Student: The target is a bacterial phycobilisome protein: MTQQKLNIHSLKQYLKNRSPIELIEDITELFSKIQPVKDYYQIKVYPENEKELIAKCKKSIEHEFFPSRGLGKIRLAAAKKAIAEYKKLCKADSNLIDAMLFYVEQGVKFTDAYGEINESFYMSMEGMYEKAVIIIIKAGLEDEFRERCRKIMLDTSDMGCGFHDTLCEIYEENF

The starting minibinder is: DEEREKLLRRSVRYLRRFVRLEAWRAEQRIKNGMDPDRAIRRALRNIRIIYRFLVRAYENGDENFMDAFDDLVDELGN

Tutor: All structures and outcomes here come from computational prediction, not laboratory measurement.

Student: Does R20E+L21Y strengthen or weaken the predicted complex?

Tutor: It weakens it, leaving no reliable pose. In the starting design, our first reference, binder R20 forms salt bridges with target E119 and E126, while binder L21 rests against target E119, S120 and M123. Charge repulsion or crowding could be responsible. Throughout, residues numbered above 78 are the target's, and the rest are the binder's.

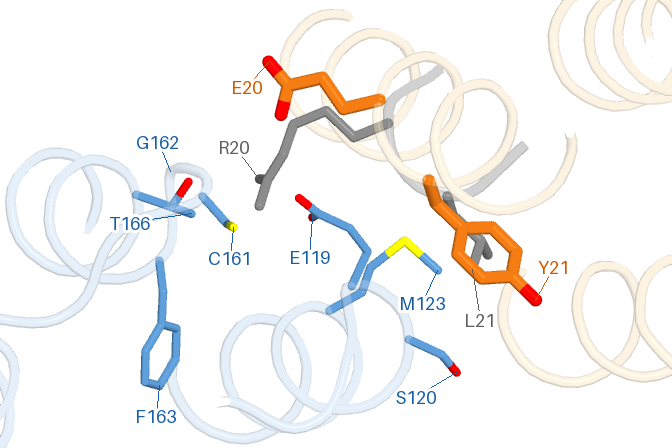
R20E+L21Y near E119, M123 and C161, with old side chains gray, new ones orange and target residues blue. Dashes in these pictures mark polar contacts in a single prediction; the text counts only contacts that most of the models share.

Student: Would swapping the reference for the D67F mutant improve predicted binding?

Tutor: No, it is a setback. D67, on helix 3, forms a salt bridge with K131 that phenylalanine cannot make. The mutant has no dependable pose, so where the ring would sit is unclear.

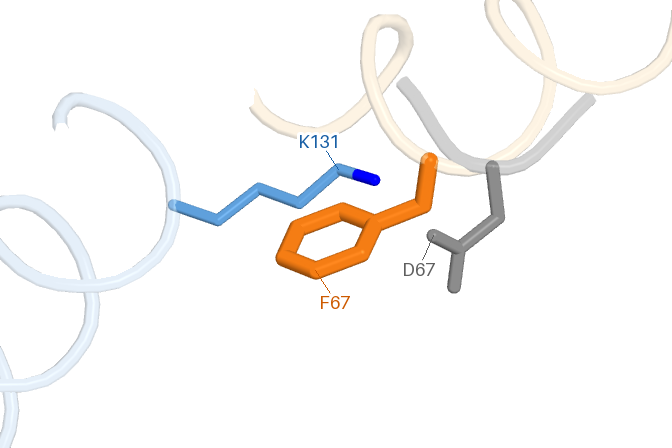
D67F beside target K131.

Student: Does Y14K+N64D hurt or help in the model?

Tutor: It helps, and becomes the reference. Y14 lies against E130, whereas K14 only grazes G127 and E130. In the loop, a hydrogen bond from N64 to K138 becomes a salt bridge from D64. Both new charges complement nearby target charges, but neither substitution can take the credit alone.

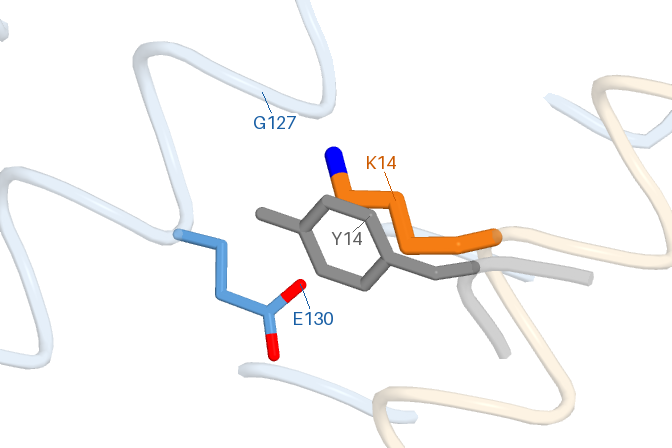
Y14K beside target G127 and E130.

Student: Would L21V be a gain or a loss for predicted binding?

Tutor: A gain, so we carry it forward. Valine keeps leucine's contacts with E119 and M123 but no longer reaches S120. A smaller side chain may let helix 1 sit more comfortably.

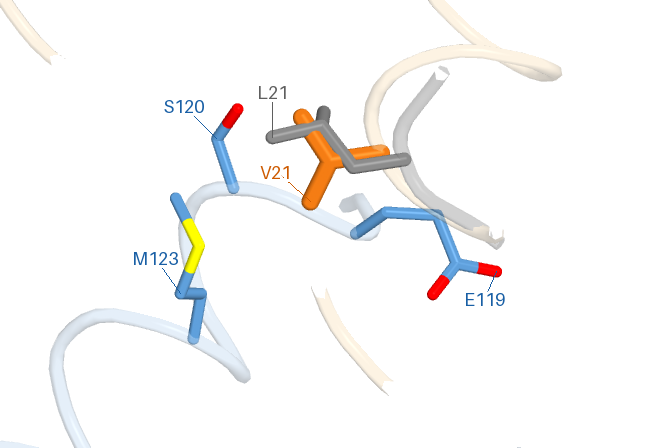
L21V among target E119, S120 and M123.

Student: Is R9E+R13E expected to strengthen or weaken the complex?

Tutor: To weaken it greatly, with no credible pose remaining. Both arginines form salt bridges with E173, and R13 also pairs with E130 and lies against E169 and I170. Glutamates would face an acidic surface and probably be repelled.

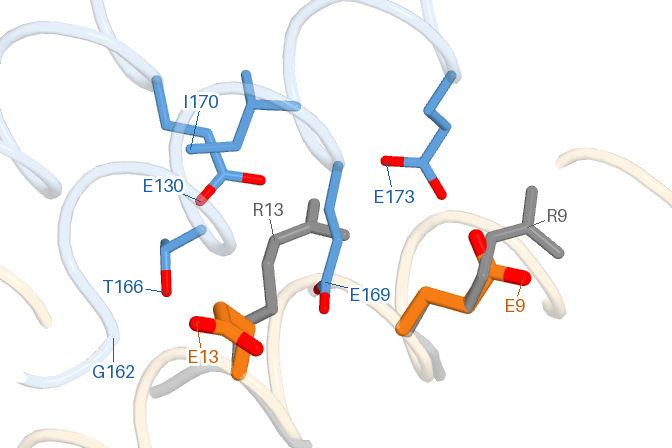
R9E+R13E laid onto the reference pose, near target E130, E169 and E173.

Student: Would V21L+V73T improve on the reference?

Tutor: No, the prediction is a setback. Leucine regains S120, but W24 loses its contacts with N118 and E119. V73 rests on M123, which the more polar threonine hardly reaches. We already know that the model prefers valine at 21, so threonine's share is uncertain.

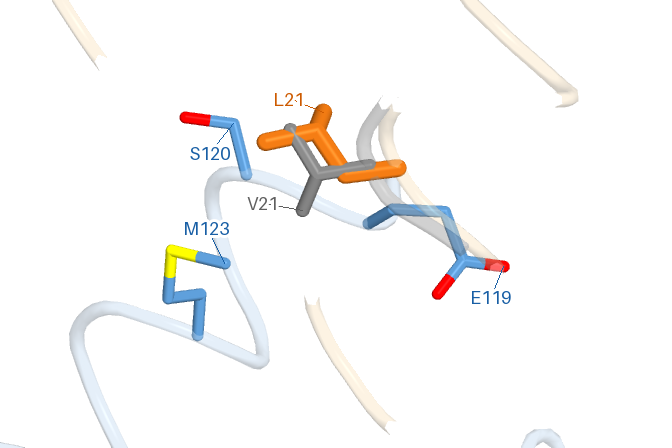
V21L among target E119, S120 and M123.

Student: Does R9M+R13A hurt or help predicted binding?

Tutor: It hurts badly, and no pose is trustworthy. The arginines' salt bridges to E130 and E173 are removed without adding any negative charge. That suggests avoiding repulsion is not enough, and this patch needs positive partners.

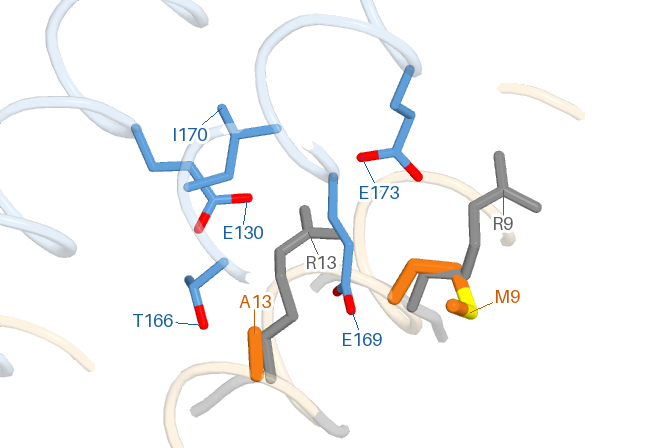
R9M+R13A laid onto the reference pose, near target E130, I170 and E173.

Student: Is D64Y a gain or a loss?

Tutor: Neither, by prediction, and D64 stays. Tyrosine lies against K138 in place of the salt bridge, while neighboring E63 takes up the ionic pairing, which may compensate.

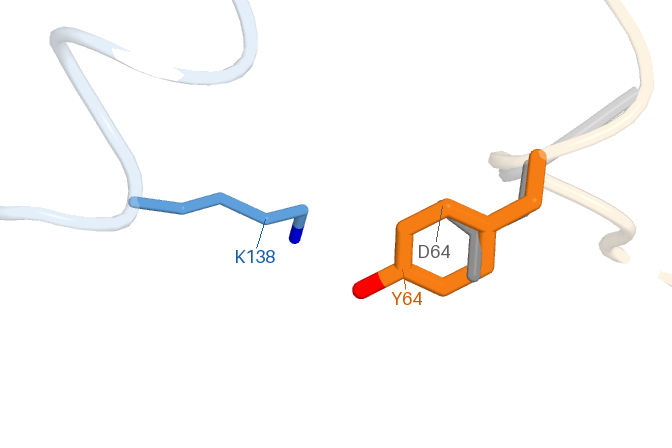
D64Y beside target K138.

Student: Does R20M+D64E strengthen or weaken the modelled complex?

Tutor: It weakens it sharply. R20 contacts E119 and C161 and forms a salt bridge with E119, while methionine only brushes them. E64 preserves the bridge to K138. Since position 64 also tolerates tyrosine, losing R20 is the likelier cause.

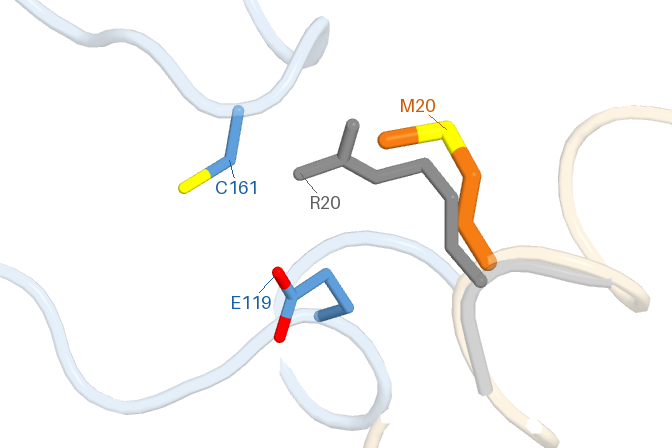
R20M beside target E119 and C161.

Student: Would switching to R13L improve predicted binding?

Tutor: No, it is a major setback, with no reliable pose. Leucine might cover I170, but cannot replace the salt bridges to E130 and E173. R9 is untouched, so losing R13 is damaging by itself.

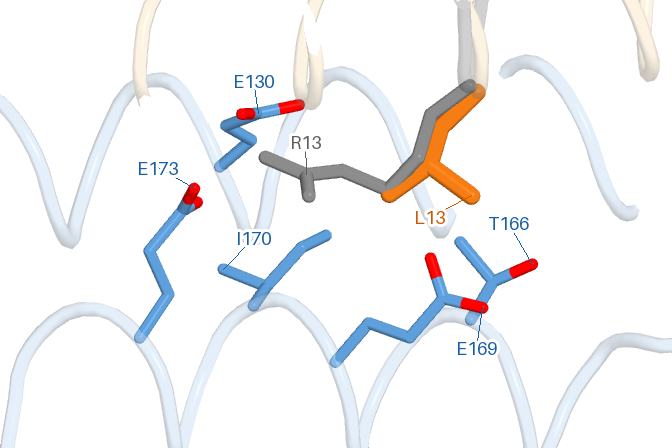
R13L laid onto the reference pose, near target E130, I170 and E173.

Student: Does V73Y hurt or help?

Tutor: It is predicted to hurt considerably. Tyrosine still contacts M123, as valine does, but M66 loses E130 and K131, and the bridge from D67 to K131 breaks. The larger ring may push helix 3 out of position.

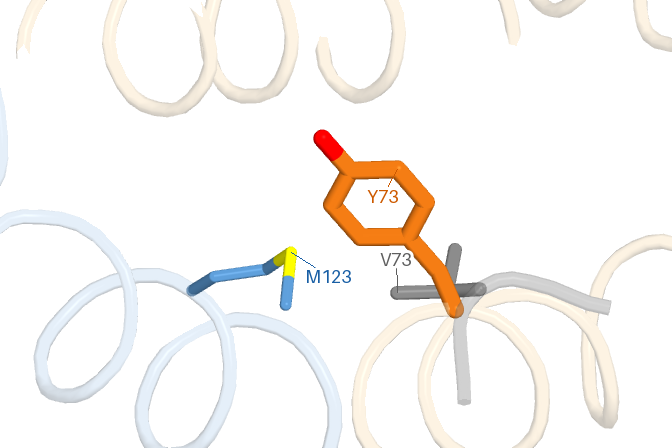
V73Y beside target M123.

Student: Would R13W+D67Y be a gain or a loss in the model?

Tutor: A large loss, again without a convincing pose. Aromatic rings replace side chains that form salt bridges, R13 with E130 and E173, and D67 with K131. Removing R13 could be explanation enough, so this says little about tyrosine at 67.

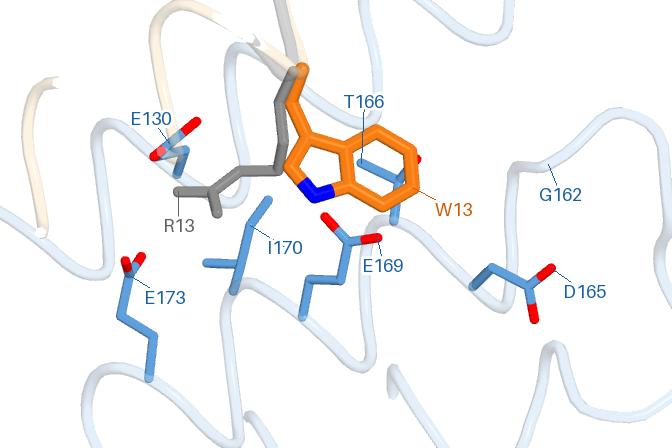
R13W laid onto the reference pose, near target E130, E169 and E173.

Student: Does V21L+G61D strengthen or weaken the predicted complex?

Tutor: It weakens it. Leucine again adds S120 to the contacts with E119 and M123, while loop position 61 has no lasting target contact as either residue. This fits the preference for V21, though an indirect effect of D61 remains possible.

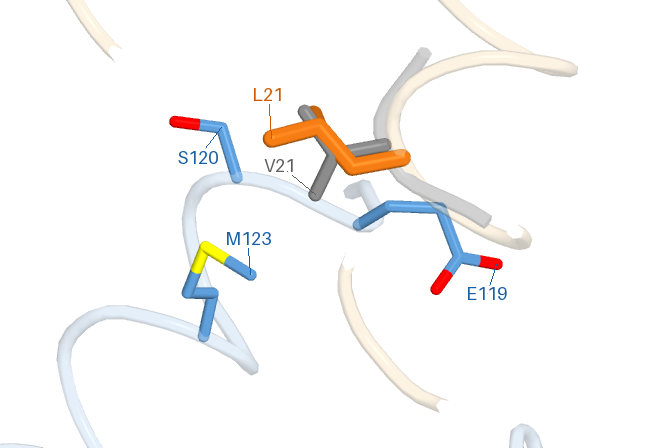
V21L among target E119, S120 and M123.

Student: Would K6E+M66E improve on the reference?

Tutor: No, it is a predicted setback. K6 lies against E173, whereas E6 only skims N174. M66 covers G127, E130 and K131, whereas E66 brings a negative charge close to E130. Both add acid near acidic target residues, and either could contribute.

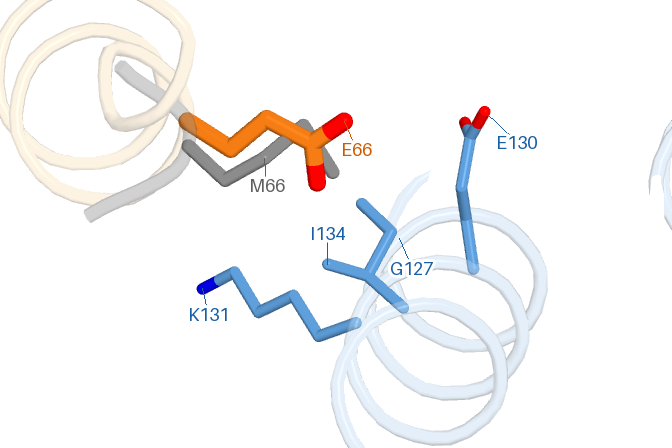
M66E among target G127, E130, K131 and I134.

Student: Does M66V+D67F hurt or help predicted binding?

Tutor: It helps, and becomes the reference. Compared with methionine, V66 trades G127 for I134, keeping E130 and K131. F67 gives up the salt bridge and settles against K131, I134 and I135, a plausible hydrophobic seat. D67F alone is a setback in the starting design, so context matters. V66 may make room for the ring, but positions 14, 21 and 64 also differ now.

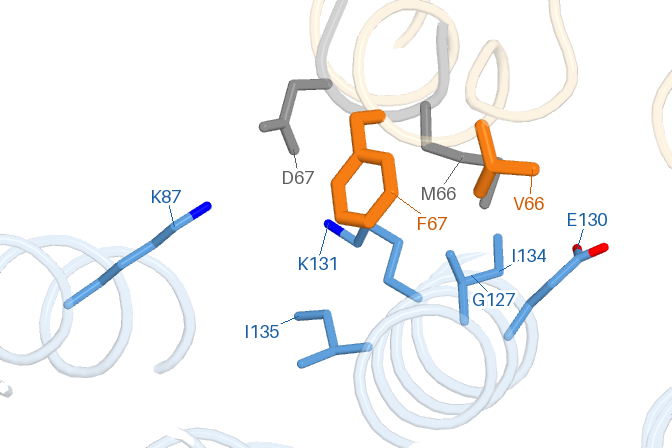
M66V+D67F near target E130, K131, I134 and I135.

Student: Is V66I+F67I a gain or a loss?

Tutor: A large predicted loss. I66 keeps K131 and I134 but loses E130, and I67 holds none of the ring's contacts steadily. Hydrophobicity alone seems insufficient. Reach and shape probably matter, although the two substitutions are not separated.

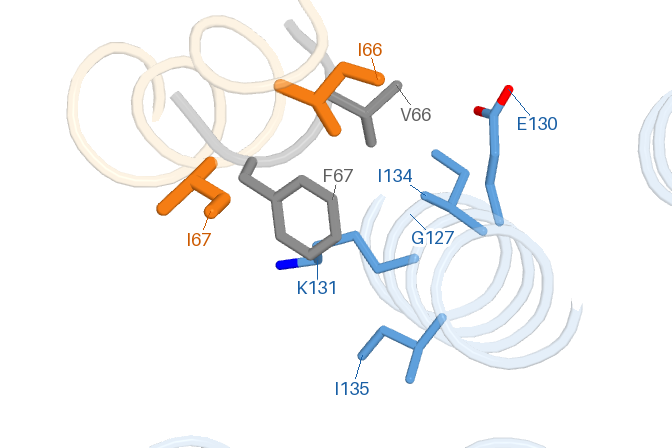
V66I+F67I near target K131, I134 and I135.

Student: Does R20D strengthen or weaken the modelled complex?

Tutor: It weakens it greatly. R20 forms a salt bridge with E119 and a hydrogen bond to the C161 backbone. Aspartate makes neither and scarcely reaches E119. Together with the glutamate and methionine mutants, this suggests a need for a long, positive side chain.

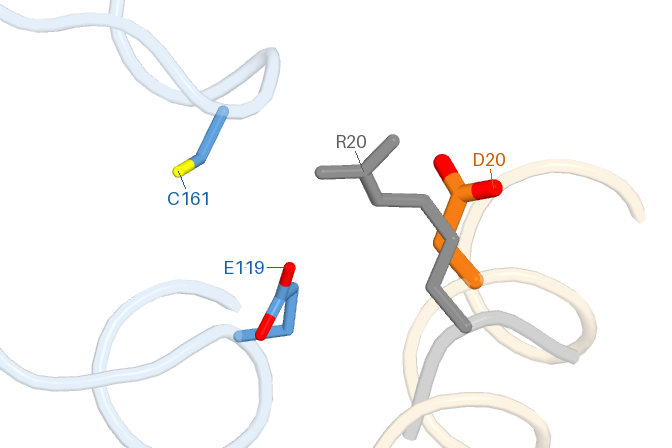
R20D beside target E119 and C161.

Student: Would swapping to R10N+V21F improve predicted binding?

Tutor: No, it is a severe setback. R10 forms a salt bridge with E130, which asparagine only grazes. F21 adds S120 to valine's contacts with E119 and M123, as the less favorable leucine does. Lost charge, extra bulk or both may be responsible.

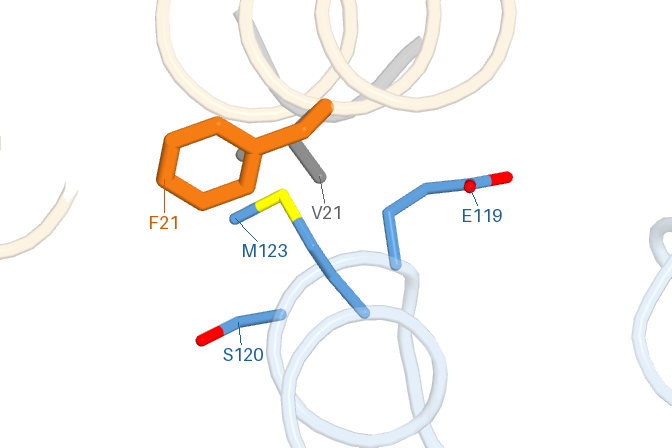
V21F among target E119, S120 and M123.

Student: Which design is best overall?

Tutor: The one carrying Y14K+L21V+N64D+M66V+D67F, which has a confidently modelled interface and is predicted to bind far better than the start: DEEREKLLRRSVRKLRRFVRVEAWRAEQRIKNGMDPDRAIRRALRNIRIIYRFLVRAYENGDEDFVFAFDDLVDELGN

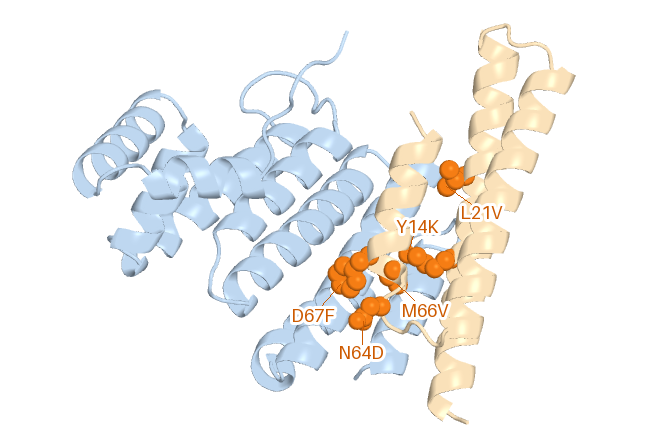
The final complex, with the target pale blue, the binder pale orange and side chains that differ from the start as orange spheres.

Student: What does this target want from a binder?

Tutor: The predictions favor a strongly positive helix 1 facing the target's glutamates. The clearest cases are R13, which pairs with E130, E169 and E173, and R20, which holds E119 and the C161 backbone. R9, R10, K14, R16 and R17 add salt bridges, though their individual worth is untested.

Around M123, the predictions favor compact hydrophobic residues, with valine at 21 and 73. Further along, they favor V66 and F67 together against K131, I134 and I135. D64 pairs with K138, but that position also accepts tyrosine.

They disfavor replacing R13 or R20, adding acids opposite the glutamates, enlarging 21 or 73, and exchanging the pair at 66 and 67 for isoleucines.